Designing a minibinder for a YpoC-like domain-containing protein

A tyrosine sits on a helix of the target, a YpoC-like domain-containing protein from Fictibacillus, with histidines on either side and an isoleucine and several arginines nearby. An 86-residue minibinder meets this site with its second and third helices.

Target sequence: MLKIPESMRHPLFFGNEEQLKEGDADVPFLEELLFYNGMGSSPHPQQKQGIEAKFMKWEAASSVIRSFFSERNRKEARNPMIFQLSCFLQALMWCNGQPAGNLLGWKEEIQSLDIKPVNVIERLEMICSEPDHYHSYIQLNELFQELQKKVAAIKHNG

Starting binder: MDVVDRFKERLEEQFPDADESVRRQLEEVAEHFELVYDEMGDYSKEQFFFFFMSSIKSLFNIDQDVYDRVKEIVKELFEEEEAEEQ

This is the structural model for those sequences.
Amino acid sequence: MLKIPESMRHPLFFGNEEQLKEGDADVPFLEELLFYNGMGSSPHPQQKQGIEAKFMKWEAASSVIRSFFSERNRKEARNPMIFQLSCFLQALMWCNGQPAGNLLGWKEEIQSLDIKPVNVIERLEMICSEPDHYHSYIQLNELFQELQKKVAAIKHNG
Amino acid sequence: MDVVDRFKERLEEQFPDADESVRRQLEEVAEHFELVYDEMGDYSKEQFFFFFMSSIKSLFNIDQDVYDRVKEIVKELFEEEEAEEQ
């Protein structure tokens, strides 16, 4: 059982749950949950591979998600979109040296970040409100691409 | 004929000799237009145009010539629609 910290109890990702049972893969914010339950290291320091893994998860999932929209199947698109949104938020916070641990205050957390896509807060608000819409898929894809470019430009001495 | 059908018709007219690579690009563009129009067809023509055209580059590997011709097709369709509303 993993307790969900109060700051992470965002309904979009966890509904009304205060803890998670052991289950299938695709737990949003798993690395943070493990850390806050005393079961892992803080996820943001020294996590170049972790950030790249999030970009790779999007690359692997994006064509399947688009196929749900081609079939006008918003229902099947919803949960994959929400999971991928969690991956984006993790990559965003981790590349700024922070865990994705304050989901209820995410706007304030993102406002202060040095490394972020242009207008990221407004774009994330749209995705959060309509994760099962095609325009949110487009926006999330653009956010991943923009963040990946910014992360690549940061290379130490790069 | 609705805007989506007119767009698809114009794509066929503007690319009569499309090879398989271009034809696949046009199929992606046509589906993309339909999906965006379904969600944003009641937005202003300027908002729709900007969103549709900018998202093509982020989603697809589209030849520059195809992109430019699609851009002109959308402009023409919206100019014709405005004339019909008057």

Every structure and binding effect here is computed, not measured. Each round applies mutations to the parent, the best binder so far, which stays in place unless a variant improves on it.

Binder S55, in helix 3, rests against target I138. Does S55→R hurt binding? Yes, predicted binding falls sharply. No reliable bound arrangement emerges, perhaps because a long, charged arginine cannot fit where serine meets a hydrophobic side chain.

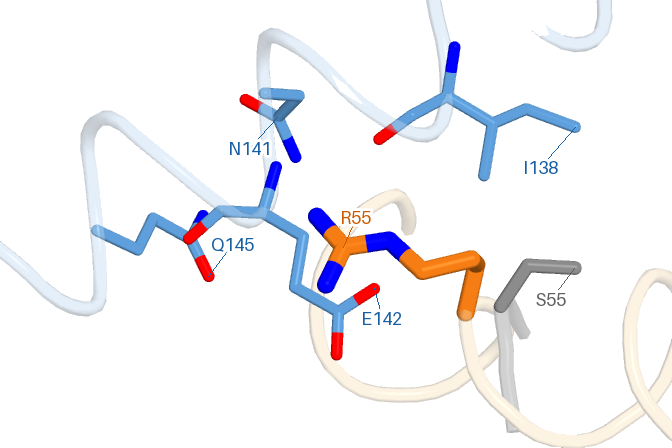
S55→R near target I138, N141, E142 and Q145, with the old side chain gray, the new one orange and target residues blue. Here and below, any dashes link polar atoms that lie close in one sampled model; some don't hold up in repeat predictions, and the text doesn't count them.

In helix 2, binder E31 pairs with target R66 and hydrogen-bonds to S70. Binder E39 forms a salt bridge with target R74 and hydrogen-bonds to H135 and the backbone of Y134 and H135. Would E31→N with E39→I hurt the binder's grip? Yes, it is predicted to weaken greatly. The variant finds no convincing placement. Losing acids that face arginines is a plausible cause, though the mutations cannot be judged separately.

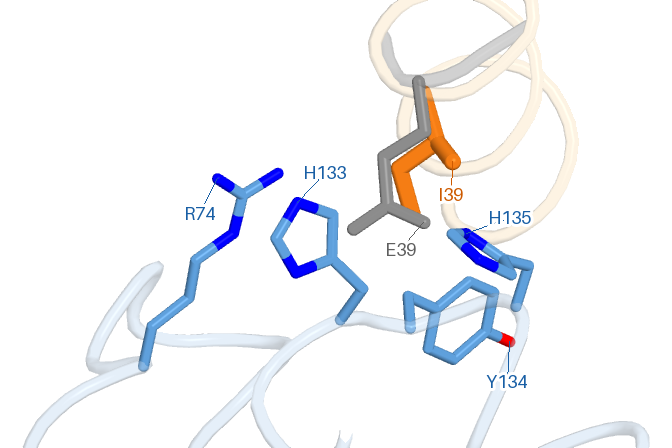
E39→I laid onto the parent's pose, beside target R74, H133, Y134 and H135.

E39→D keeps the charge facing target R74 but shortens the side chain. Would you expect it to destabilise the complex? Yes, the complex is likely much less stable. Aspartate retains the salt bridge and hydrogen bonds but no longer lies against target H133. This suggests that glutamate's reach matters as well as its charge.

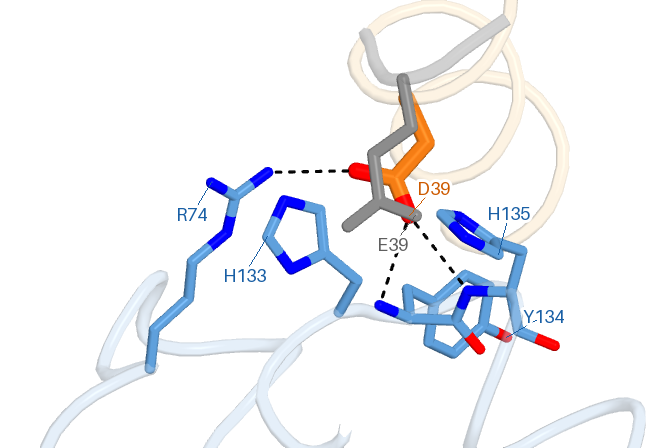
E39→D beside target R74, H133, Y134 and H135.

Binder L35, in helix 2, nestles among target F69, R72 and Y134, while the binder's loop residue F60 only grazes R66 and Y134. Does a variant with L35→E and F60→V gain or lose affinity? It loses much of its predicted affinity. Its placement is uncertain. A charge among aromatic rings may be costly, but the loop mutation could also contribute.

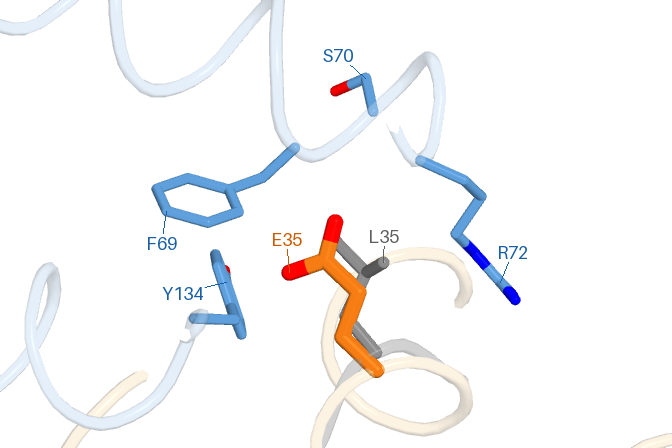
L35→E laid onto the parent's pose, among target F69, S70, R72 and Y134.

In helix 3, binder F51 touches target H135 and I138, and binder L59 touches Y137, I138 and N141. Does combining F51→Y and L59→Y with E39→S, opposite target R74, hurt binding? Yes, modelled binding suffers badly. No dependable complex results. Serine probably cannot replace glutamate's polar network, and the new tyrosines may add crowding.

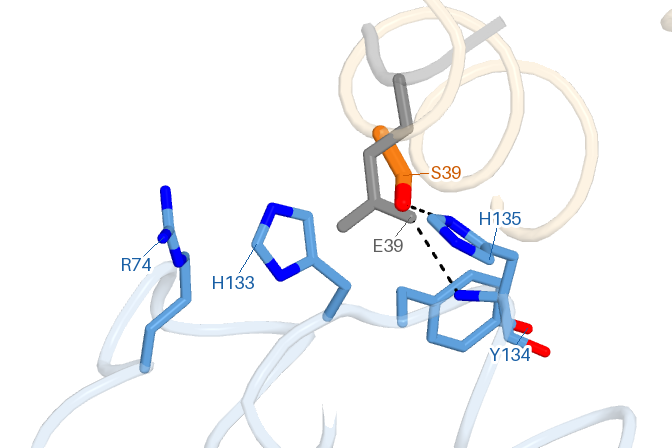
E39→S beside target R74, H133, Y134 and H135.

Would L59→F alone, against target Y137, I138 and N141, hurt the binder's grip? Yes, it is expected to weaken binding. Phenylalanine keeps those neighbours, but the backbone of binder S58 loses its hydrogen bonds to target N141 and Q145. The larger ring may nudge the helix out of position.

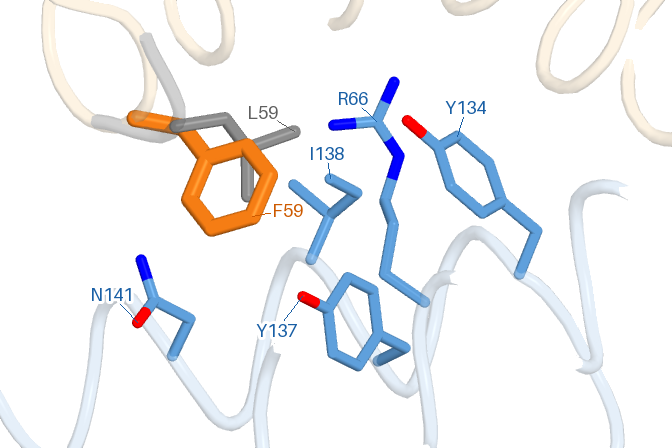
L59→F with target R66, Y134, Y137, I138 and N141.

Would you expect L35→V, which keeps a hydrophobic residue facing target F69, R72 and Y134, to destabilise the complex? Yes, a large destabilisation is predicted. The binder can no longer be placed with confidence. Valine is shorter and less suited to helices than leucine, and either property could be responsible.

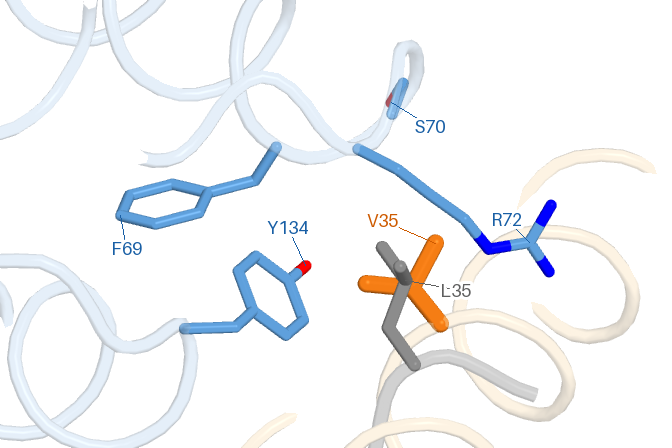
L35→V among target F69, S70, R72 and Y134.

Next along helix 2, binder V36 leans on target Y134. Does the V36→L variant gain or lose affinity? It gains predicted affinity and becomes the parent. Leucine reaches target H135 as well as Y134, although binder L59 eases away from target Y137. Fuller coverage of the neighbouring rings probably explains the gain.

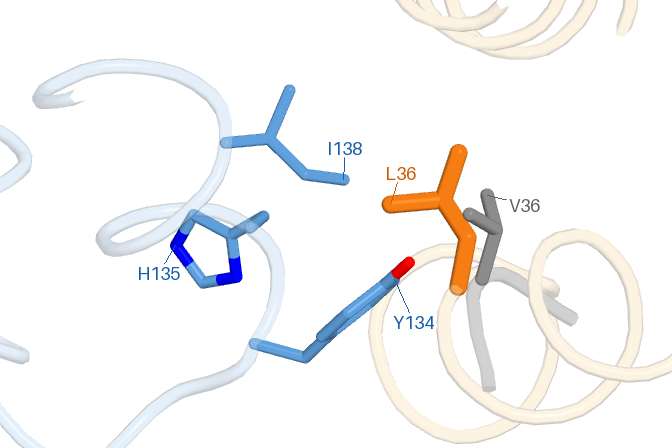
V36→L with target Y134, H135 and I138.

Does L36→Y, at that same contact with target Y134 and H135, hurt binding? Yes, computed binding is far weaker. Tyrosine touches both residues, and binder E28 gains a salt bridge to target R66, but binder F51 loses contact with target H135 and I138. The bulky ring seems to displace its neighbour.

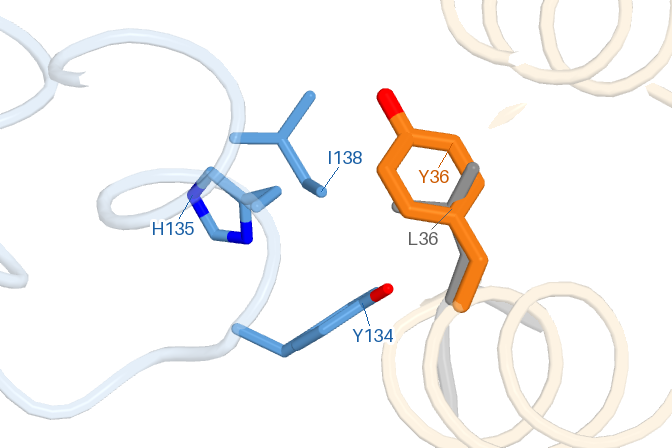
L36→Y with target Y134, H135 and I138.

Binder S58 hydrogen-bonds to target E142 and, through its backbone, to N141 and Q145. Binder L59 now only brushes the target. Would S58→H with L59→M hurt the grip? Yes, the prediction is for weaker binding. Methionine settles against target Y137, I138 and N141, and binder E28 pairs with R66, but histidine keeps only the backbone bond to Q145. The lost polar contacts may outweigh the gains.

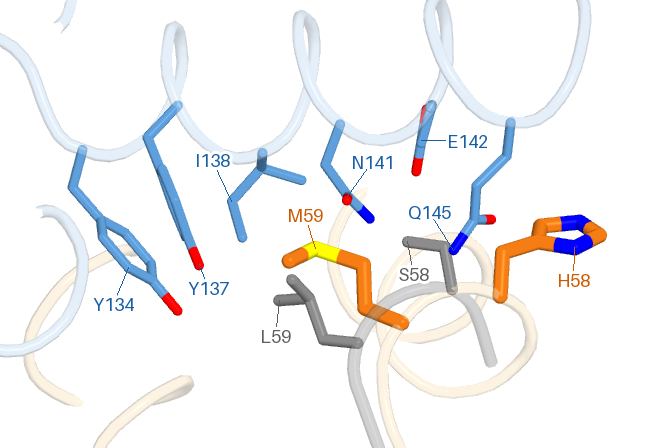
S58→H and L59→M with target Y134, Y137, I138, N141, E142 and Q145.

Would you expect E39→V, at the salt bridge with target R74, plus L59→M, at the light contact near Y137, to destabilise the complex? Yes, it is likely to be severely destabilised. No trustworthy pose appears. Valine cannot make glutamate's side-chain bonds, so it is the likelier cause, though it is not tested alone.

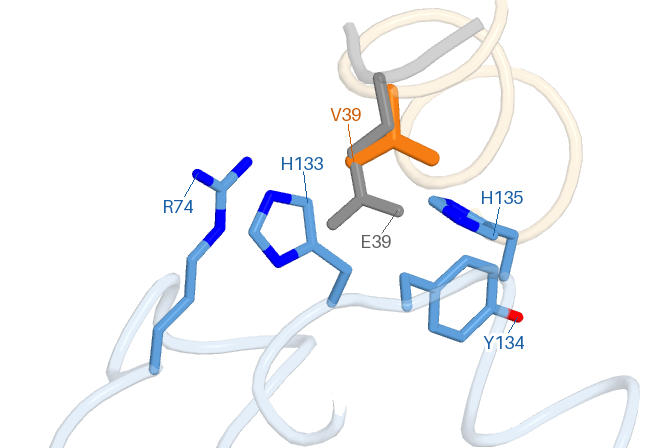
E39→V beside target R74, H133, Y134 and H135.

Binder H32, in helix 2, hydrogen-bonds to target Y134 and lies against both it and I138. Does the H32→N variant gain or lose affinity? It gains computed affinity and is carried forward. Asparagine keeps the Y134 contacts and leaves I138, which binder L36 now reaches. Binder L35 also meets target S70, and binder S54 bonds to target E142. The smaller side chain may let both helices seat better.

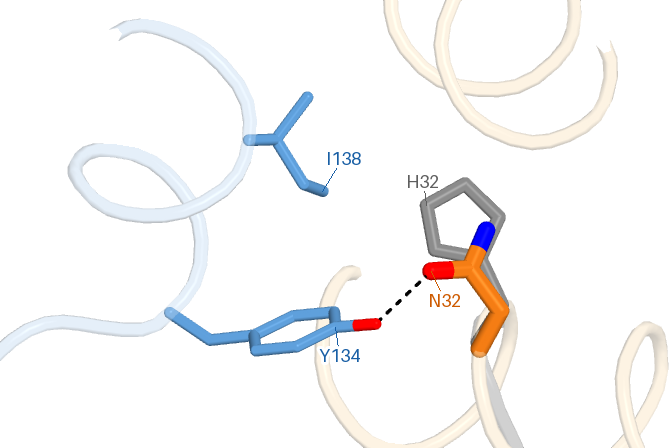
H32→N with target Y134 and I138.

Binder D38, in helix 2, forms a salt bridge with target R72, while the binder's loop residue D63 has no lasting target contact. Does D38→E with D63→E hurt binding? No, it is predicted to help, and both mutations join the parent. E38 keeps the bridge and E63 remains unengaged. Binder L59 trades target N141 for I138, while binder L36 and E39 lose their packing against I138 and R74 respectively. A longer acid may reach R72 more comfortably, but neither mutation can take sole credit.

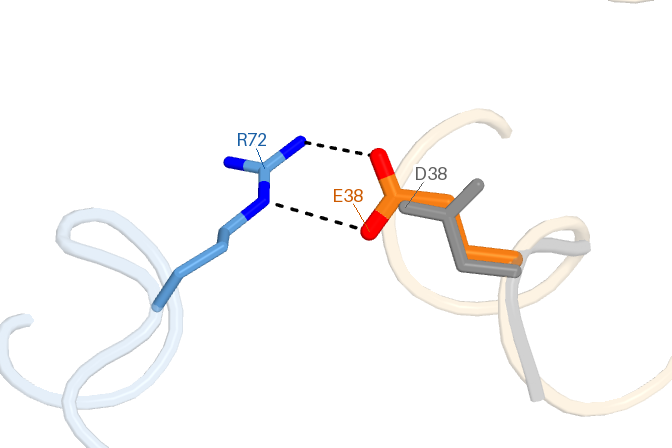
D38→E with target R72.

Binder Q25, early in helix 2, has no regular partner on the target. Would Q25→K hurt the grip? No, predicted binding holds about steady, and the parent is retained. Lysine finds no partner either, which probably explains the result, though binder L36 replaces L59 against target I138.

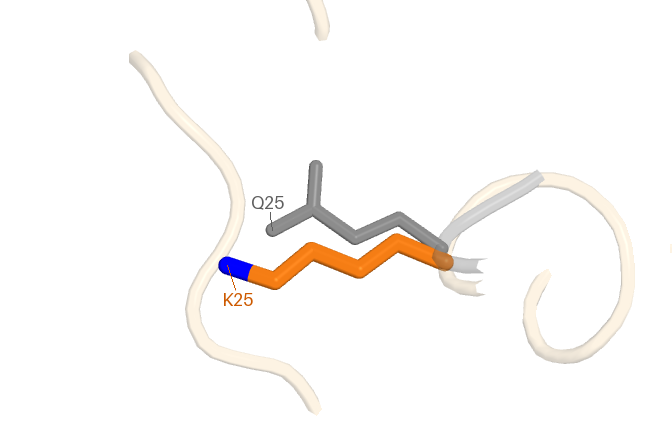
Q25→K, with no target residue close enough to draw.

Would you expect S58→H alone, where serine bonds to target N141, E142 and Q145, to destabilise the complex? Yes, modelled stability drops steeply. Histidine still touches E142, and binder L59 regains N141, but the hydrogen bonds at position 58 vanish. As in the earlier paired round, the ring appears to fit this polar patch poorly.

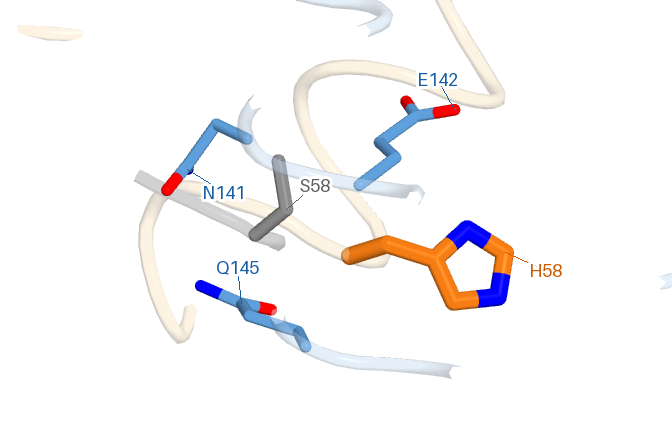
S58→H with target N141, E142 and Q145.

Binder D19 lies in a loop, away from the target. Does the D19→S variant gain or lose affinity? Neither, as predicted affinity is essentially unchanged, so the parent stays. Serine is also out of reach, and small shifts of binder L36 and L59 around target I138 and N141 seem to matter little.

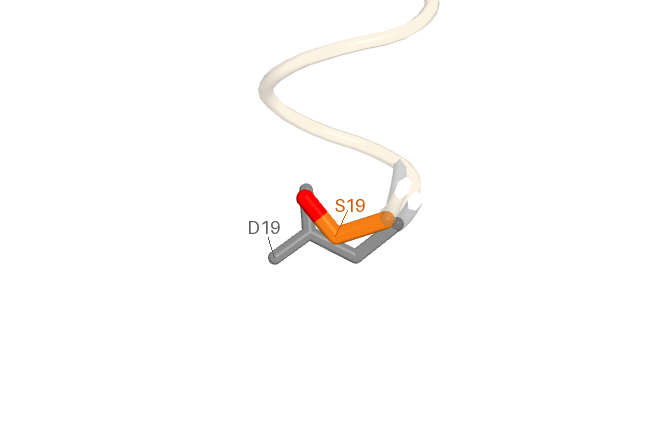
D19→S, with no target residue close enough to draw.

Binder N32, L35 and E39 all touch target Y134. Does combining N32→Y, L35→V and E39→N hurt binding? Yes, the predicted loss is large. No clear binding mode remains. L35→V was damaging alone in an earlier parent, and removing the charge opposite target R74 may compound the harm.

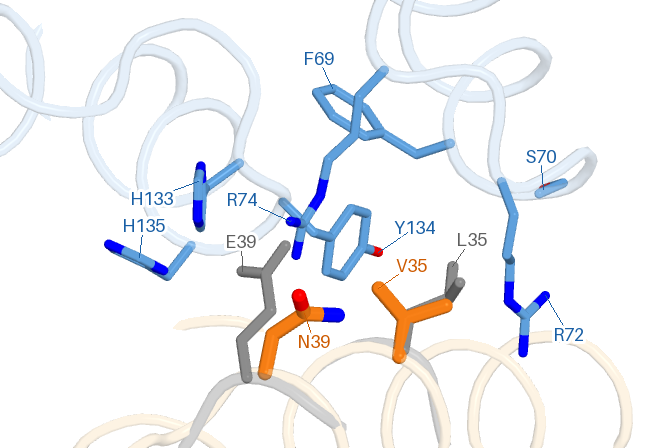
E39→N and L35→V laid onto the parent's pose, with target F69, S70, R72, R74, H133, Y134 and H135.

Binder P16 and N61, in loops, and F50, in helix 3, make no persistent target contact. Would P16→E, F50→A and N61→D together hurt the grip? No, they are predicted to improve it, and all three are kept. None of the new residues engages the target, although binder E28 regains its salt bridge with target R66. Added negative charge might suit the arginine-rich site, but direct contacts do not explain the gain.

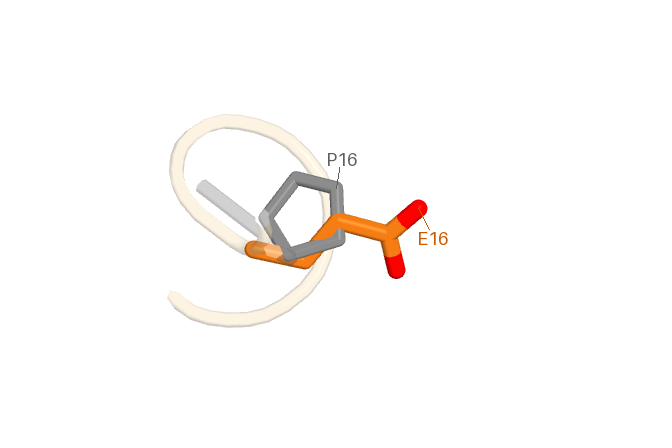
P16→E, with no target residue close enough to draw.

This variant is the best overall, with far better predicted binding than the starting design. It carries P16→E, H32→N, V36→L, D38→E, F50→A, N61→D and D63→E.

Final binder: MDVVDRFKERLEEQFEDADESVRRQLEEVAENFELLYEEMGDYSKEQFFAFFMSSIKSLFDIEQDVYDRVKEIVKELFEEEEAEEQ

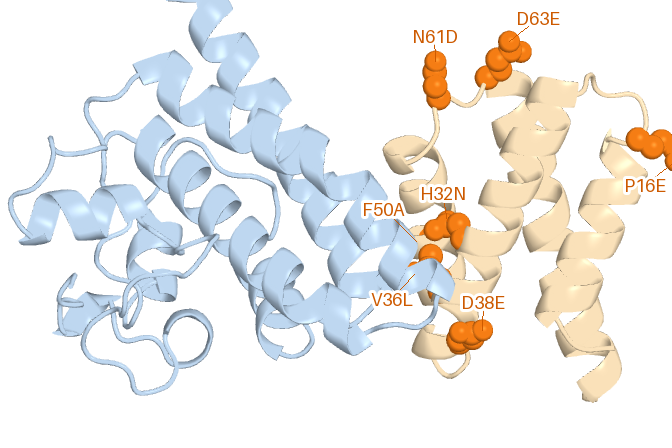
The final complex, with the target pale blue, the binder pale orange and side chains that differ from the start as orange spheres.

The predictions favor a binder whose helix 2 fits closely around target Y134 and H135, with asparagine at 32, leucines at 35 and 36, and glutamate at 39 reaching both target R74 and the nearby backbone. Binder acids at 28, 31, 34 and 38 complement target R66 and R72, though their individual contributions are untested. On helix 3, the favored design covers target I138 with F51, S55 and L59, and offers small, polar S54 and S58 to the patch of target N141, E142 and Q145.

The predictions argue against shortening binder L35 or E39, even with similar chemistry. They also argue against excess bulk where the fit appears close: tyrosine at 36, arginine at 55, histidine at 58 or phenylalanine at 59.